# Nanobody design review: Desulfovibrio 5-formyltetrahydrofolate cyclo-ligase

Target, 5-formyltetrahydrofolate cyclo-ligase from Desulfovibrio: MYPTLFCKESTMSITPLPEQKKALRSRLLRARRAVPPDQRQELAARAHGHLLVSRVWREARAVALYVSLPDELDTAPLLDAAWHAGKTLYLPRVRQQYGLMDFVAVHNRDELRSGPFNLLEPLDSLPGFGPEQAGGDFCPDLFVVPGVGFDRQGRRLGFGGGYYDRFLSGVRQAAADTPPSLVGLCYACQLLDALPAEAWDERMTHICTDEEWLCL

Starting nanobody and first reference, numbered sequentially like the target: QVQLQESGGGLVQAGSSLRLACAATGSTFSTYAMGWYRQAPGKQRGMVAIIRSSGSTNYADSVKGRFTISRDNAKNTVYLQMNSLKPEDTATYYCHAIPDDLDVPYFLRPRYWGQGTQVTVSS

The two are predicted to dock like this:
Amino acid sequence: MYPTLFCKESTMSITPLPEQKKALRSRLLRARRAVPPDQRQELAARAHGHLLVSRVWREARAVALYVSLPDELDTAPLLDAAWHAGKTLYLPRVRQQYGLMDFVAVHNRDELRSGPFNLLEPLDSLPGFGPEQAGGDFCPDLFVVPGVGFDRQGRRLGFGGGYYDRFLSGVRQAAADTPPSLVGLCYACQLLDALPAEAWDERMTHICTDEEWLCL
Amino acid sequence: QVQLQESGGGLVQAGSSLRLACAATGSTFSTYAMGWYRQAPGKQRGMVAIIRSSGSTNYADSVKGRFTISRDNAKNTVYLQMNSLKPEDTATYYCHAIPDDLDVPYFLRPRYWGQGTQVTVSS
């Protein structure tokens, strides 16, 4: 009788990268879902405490955030904090073409409405900015970036569509002289020592969790 | 790819009913959240109703109690039953589809739209 189930974890390194990523996403999403609902508010508050006191946040004049899912680390207080501090806030919006997104400047809650899942989304009429417009009228100093997981080298495991990787690569190319800070935001259980990664993935400059703030 | 075709719009009197239908093509209809949006002249396009792949529904406050969304997965069709119509319901109604994946932020999912069907409610 071989301890094959324990050995299978050691053989995952020979599995093709897409299958490794799929297995990791499933595991990390289960861990995220397992965060007890009655603890989520406090864990989010700890992560917000790290981010809001950081130099990266305090010095940002324009910030790109996102609207979190109910089982993600909550971002709603960060939207309020950005507006209260007088920052320009951008929120993402998917384009019709698969894998493409833009960001929308949202100046206050009146420019948001409830979307298809009772989550807030920008009004349709608001203009969007593509990554090629970075460095001009679209100049976020800071992106707070979602992910299924992150590692201690700043690698990010996304949701599989490549949306942020393509957008952030375009921002880097368009605004190479003044790149924004990239903060991966997640629960501590979504932070691993190492993720499989491709050489072209955009690296986070910081990781923010309920337990720590990593400067990379 | 998903393609959507609406039908059932028209001109009706206030207090009347209409039933909109949206036929979808694509092998993934049963895994999509389906919905209806509307846009009146000079207004923002806004959500009216959504029905999840599970059958769970959600409605805009302005239509709760008057409109009912339903789906028939065998026919790849979503319906909007609109009762007690008011002049403020006058709009172009758009069918909408989005993958129903609870783990992925909705702004990272592709959205598909129909061409729209006009509903005009006269007073």

All structures and binding outcomes were computed from modelled interfaces, and none was measured.

## 1. I50A

Binder framework residue Ile50 rested against target Phe117. Shortening it to alanine was expected to leave the complex about as strong, and the reference stayed. Ala50 touched target Pro116 and Phe117, while binder Tyr106 lost its hydrogen bonds to the target backbone. Isoleucine's bulk appeared dispensable.

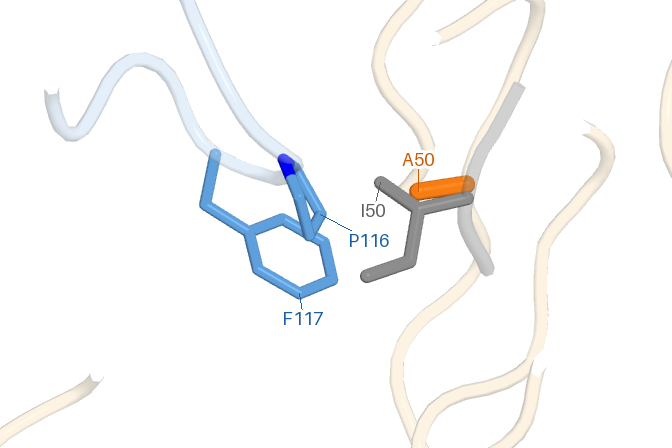
I50A beside target Pro116 and Phe117, with the old side chain gray, the new one orange and target residues blue. Only one of the repeated predictions is pictured each time, with dashes for its possible hydrogen bonds; the text counts only contacts that most of the models share.

## 2. A33F+L102W

In the binder, Ala33 of CDR1 contacted target Phe117, and Leu102 of CDR3 grazed target Arg32 and Leu69. Predicted binding with A33F+L102W worsened sharply. Phe33 met target Pro116 and Phe117, and Trp102 met Leu69 and Phe117, but binder Ile98 lost its Phe117 contact. One or both new rings may have crowded that patch.

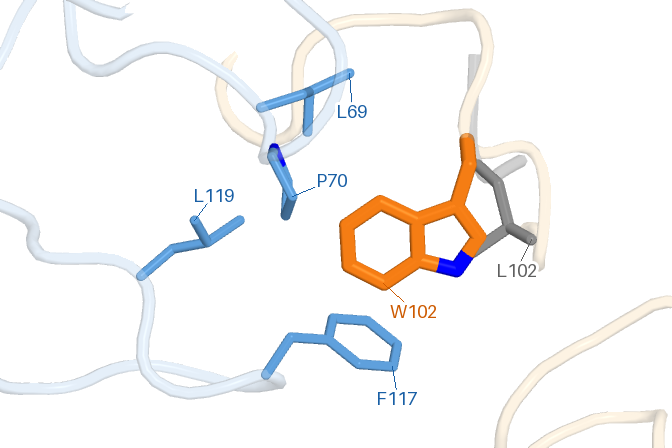
L102W with target Leu69, Pro70, Phe117 and Leu119.

## 3. P105V

CDR3 Pro105 lay against target Leu69 and Phe159. Relative to the reference, modelled binding deteriorated greatly with valine. The variant could not be placed reliably, leaving its contacts unknown. Proline restricts the backbone and may have held the loop in shape.

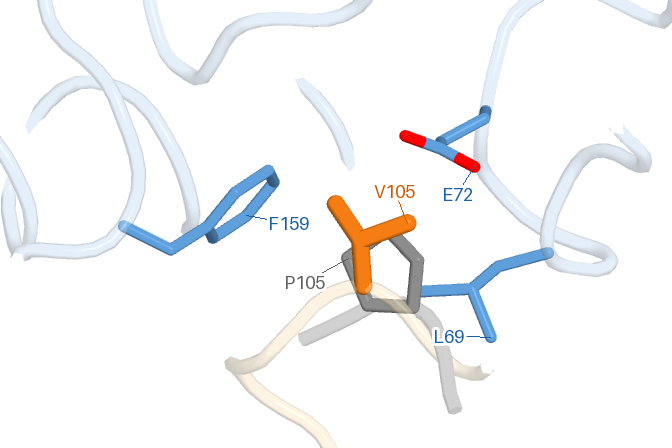
P105V near target Leu69, Glu72 and Phe159.

## 4. D100W+P110E

In CDR3, Asp100 only brushed target Phe117, while Pro110 leaned on target Tyr98. The pair of changes was expected to weaken the complex severely. No dependable binding geometry emerged. Added bulk, a relocated negative charge or lost loop rigidity could each have contributed.

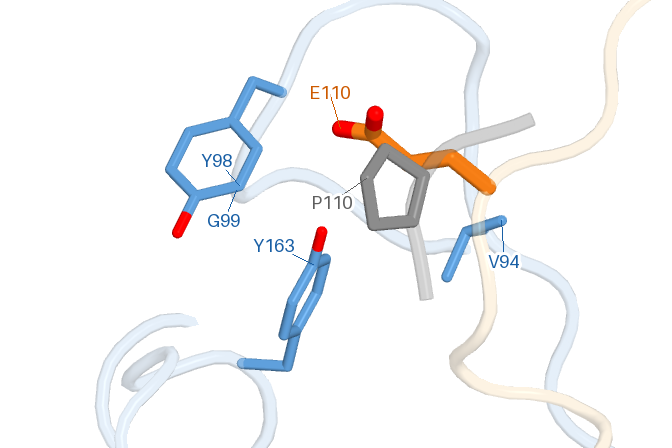
P110E near target Val94, Tyr98 and Tyr163.

## 5. L108K

CDR3 Leu108 sat among target Met101, Phe159, Tyr163 and Tyr164, its backbone hydrogen-bonded to Tyr163. Computed binding with L108K became far worse. The model did not settle on a trustworthy arrangement, but burying a charge in this hydrophobic, aromatic pocket would probably be costly.

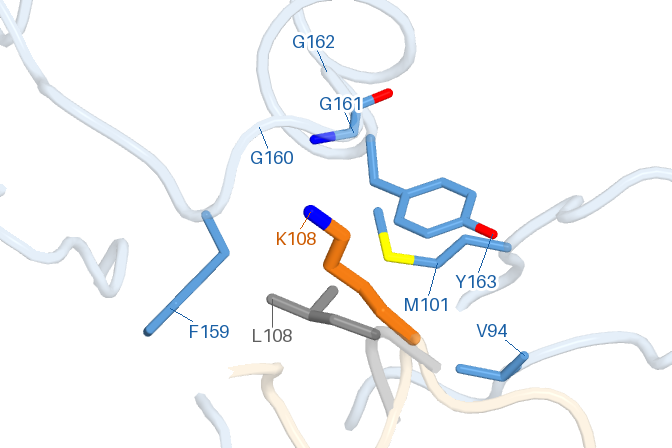
L108K with target Met101, Phe159 and Tyr163.

## 6. I98L+P110Y

Binder Ile98 and Pro110, both in CDR3, touched target Phe117 and Tyr98 respectively. Against the reference, predicted binding deteriorated. Leu98 still reached target Phe117, and Tyr110 contacted target Gln96 and Tyr98, adding a hydrogen bond to the Gln96 backbone. These contacts did not explain the decline.

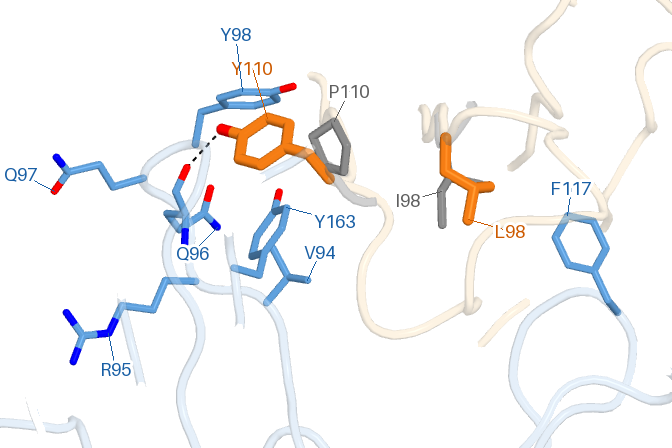
I98L+P110Y with target Gln96, Tyr98 and Phe117.

## 7. R52T+F107A

CDR2 Arg52 lay on target Phe117, and CDR3 Phe107 nestled against target Tyr66, Pro92 and Tyr164. Together the changes were expected to weaken the complex. Thr52 scarcely reached Phe117, while Ala107 kept Pro92 and formed a backbone-to-backbone hydrogen bond with target Val94. Binder Val104 also lost target Phe159. Reduced packing was a plausible cause, though this variant could not apportion it between the changes.

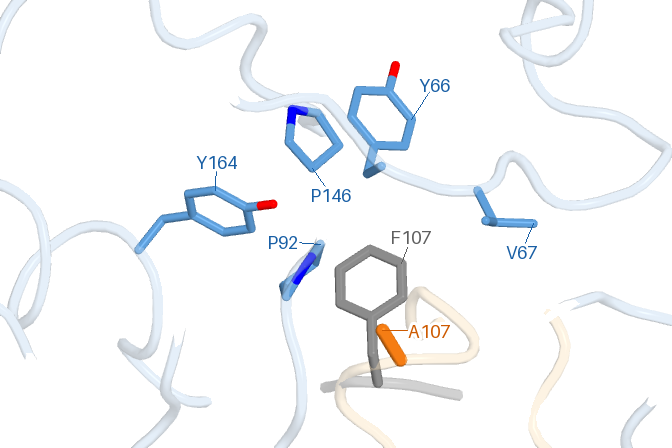
F107A with target Tyr66, Pro92 and Tyr164.

## 8. A33P+I98P

CDR1 Ala33 and CDR3 Ile98 both bordered target Phe117. Modelled binding with the two prolines worsened greatly, and the binder's placement was uncertain. Proline removes a backbone hydrogen-bond donor and limits conformation, so either change may have distorted its loop.

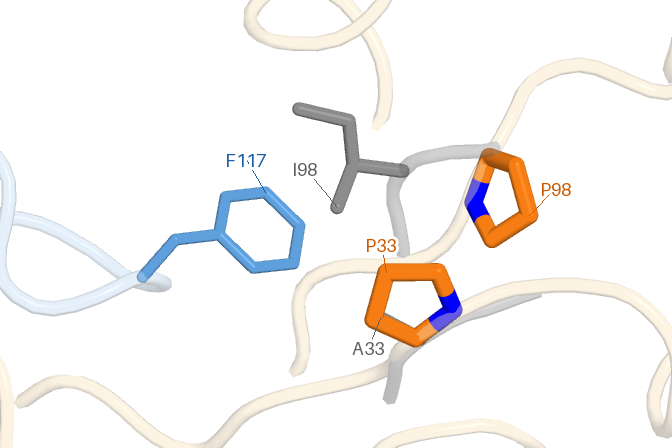
A33P+I98P, overlaid on the reference's pose, beside target Phe117.

## 9. F107K

Lysine replaced binder Phe107, whose ring touched target Tyr66, Pro92 and Tyr164. Relative to the reference, computed binding deteriorated steeply. There was no reliable complex from which to read contacts. These largely nonpolar surroundings probably offered little to compensate a charge.

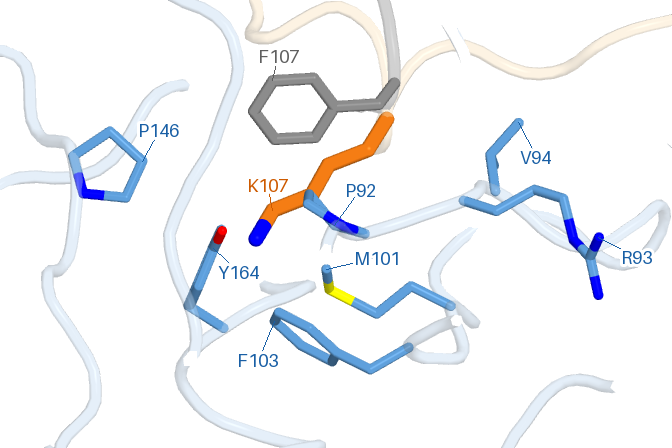
F107K, overlaid on the reference's pose, near target Pro92, Val94, Met101 and Tyr164.

## 10. D103T+V104Y

CDR3 Asp103 touched target Leu29, formed a salt bridge with Arg33 and hydrogen-bonded through its backbone to Arg32, but lay near the target's like-charged Asp71. Binder Val104 contacted target Phe159. The changes were expected to weaken the complex. Thr103 kept only Leu29, and Tyr104 contacted Phe159 while binder Leu108 lost it. Either the missing polar bonds or competition for Phe159 could have been responsible.

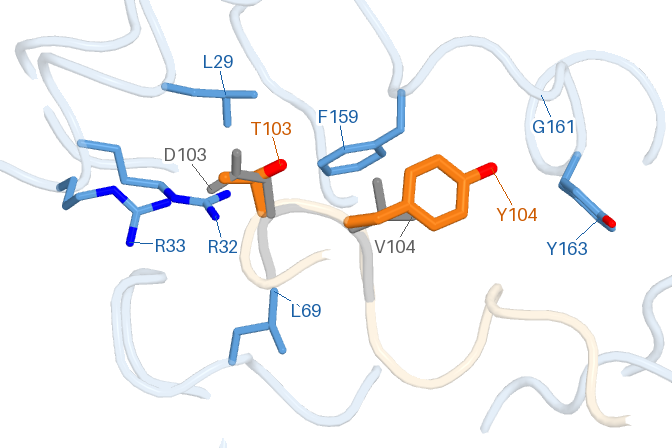
D103T+V104Y with target Leu29, Arg32, Arg33 and Phe159.

## 11. D103N+R109L

Binder Asp103 paired with target Arg33 close to target Asp71, while CDR3 Arg109 skimmed target Leu69, Val94, Phe117 and Tyr163. Predicted binding with D103N+R109L improved, and this variant became the reference.

Asn103 retained target Leu29 and hydrogen-bonded to Arg33, and Leu109 only grazed target Val94 and Phe117. Binder Tyr106 gained target Val67 but lost its bond to the Glu121 backbone. The neutral amide may have relieved repulsion from Asp71 while preserving a polar link, although neither change was tested alone.

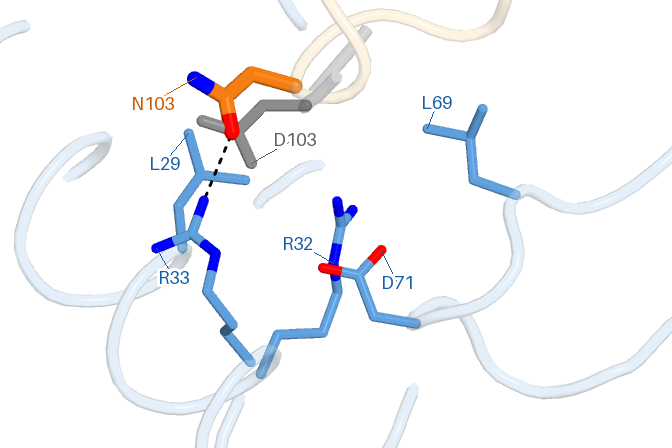
D103N with target Leu29, Arg32, Arg33 and Asp71.

## 12. N103H

Binder Asn103 touched target Leu29 and hydrogen-bonded to target Arg33. Relative to the new reference, modelled binding deteriorated with histidine. His103 kept both interactions and added packing against Arg33, so the contacts gave no clear explanation. The ring may have fitted less comfortably than the smaller amide.

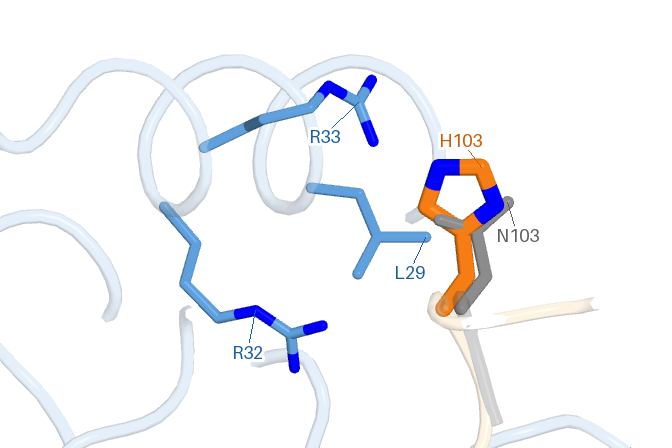
N103H beside target Leu29, Arg32 and Arg33.

## 13. F107A

Binder Phe107, still against target Tyr66, Pro92 and Tyr164, was changed to alanine, this time alone. F107A was expected to strengthen the complex and joined D103N+R109L in the reference.

Ala107 kept Pro92 and again made the backbone hydrogen bond with target Val94. Binder Tyr106 gained target Leu69 and a bond to the Pro116 backbone, giving up Glu121 and the Leu120 backbone. A small, uncharged side chain probably let the loop settle closer to the Val94 strand. This cast suspicion on R52T in variant 7, although the backgrounds differed.

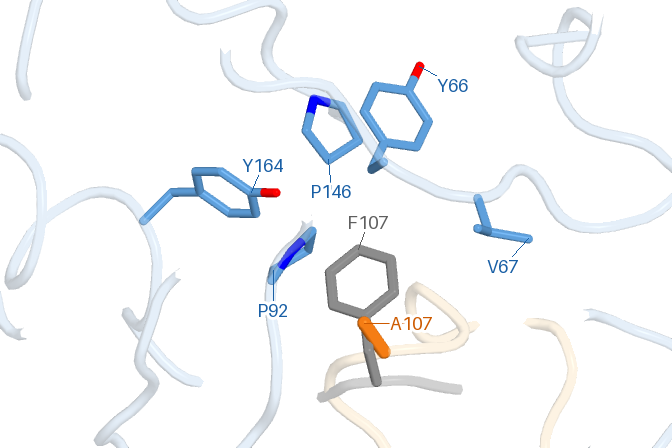
F107A with target Tyr66, Val67, Pro92 and Tyr164.

## 14. N58Y+Y106Q

CDR2 Asn58 hydrogen-bonded to target Asn118. CDR3 Tyr106 contacted target Val67, Leu69, Pro116, Phe117 and Leu119, bonding to the Pro116 and Leu119 backbones. Computed binding with N58Y+Y106Q worsened sharply. Tyr58 touched Asn118 without the hydrogen bond. Gln106 bonded to target Glu121 and the Phe117 and Leu119 backbones, but lost Val67 and Leu69. The new polar bonds may not have repaid the lost packing, though N58Y could also have contributed.

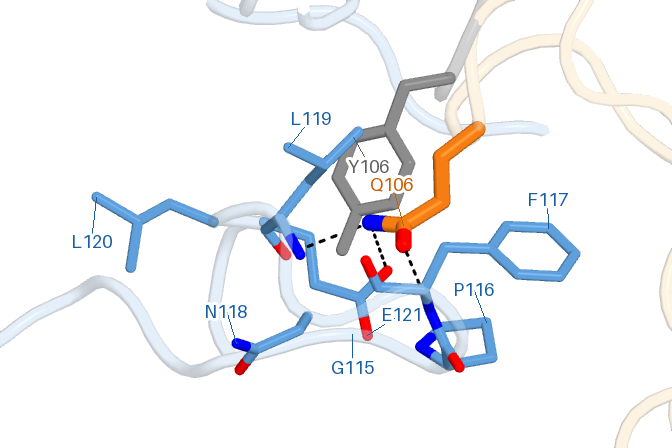
Y106Q with target Pro116, Phe117, Leu119 and Glu121.

## 15. Y106V

Valine alone replaced binder Tyr106, which bridged target Val67 and Leu69 to the Pro116–Leu119 segment. Against the reference, predicted binding deteriorated greatly. Val106 reached only target Phe117 and Leu119, without hydrogen bonds, and binder Leu102 lost its backbone bond to target Arg32. Hydrophobicity alone seemed insufficient without tyrosine's reach and hydrogen bonding.

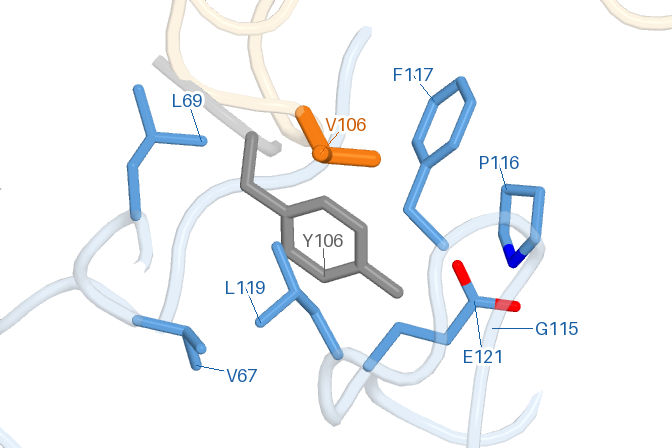
Y106V with target Val67, Leu69, Phe117 and Leu119.

## The resulting design

The best design was variant 13, carrying D103N+F107A+R109L, with predicted binding far better than that of the starting nanobody.

Final sequence: QVQLQESGGGLVQAGSSLRLACAATGSTFSTYAMGWYRQAPGKQRGMVAIIRSSGSTNYADSVKGRFTISRDNAKNTVYLQMNSLKPEDTATYYCHAIPDDLNVPYALLPRYWGQGTQVTVSS

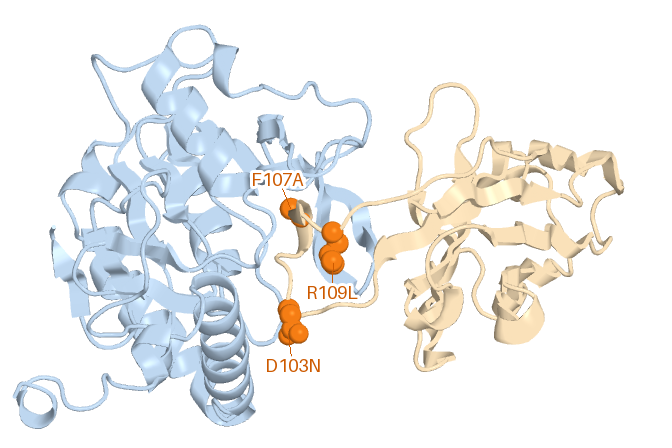
The whole final complex, with the target pale blue, the binder pale orange and the side chains of D103N+F107A+R109L as orange spheres.

## What this target wants from a binder

CDR3 carried most of the modelled interface. The predictions favored tyrosine at 106, spanning target Val67, Leu69 and Pro116–Leu119, and leucine at 108, among target Met101, Phe159, Tyr163 and Tyr164. They also favored proline at 105 against target Phe159, and a small alanine at 107, whose backbone bonded to target Val94. At 103, a compact neutral amide appeared to suit target Arg33 and Asp71, though its gain was never separated from R109L.

Target Phe117 was a hub for binder Ala33, Arg52, Ile98, Leu102, Tyr106 and Leu109. Further support came from binder Asn58, Gln44, Arg45 and Arg111, which made polar links to target Asn118, Ser125, Asp124 and Glu121 respectively.

The predictions disfavored lysine at 107 or 108, valine at 105 or 106, and histidine at 103. On the weaker evidence of paired changes, they also argued against adding large rings or prolines around target Phe117, and against replacing binder Arg52 or Pro110. Extra contacts alone did not ensure better predicted binding.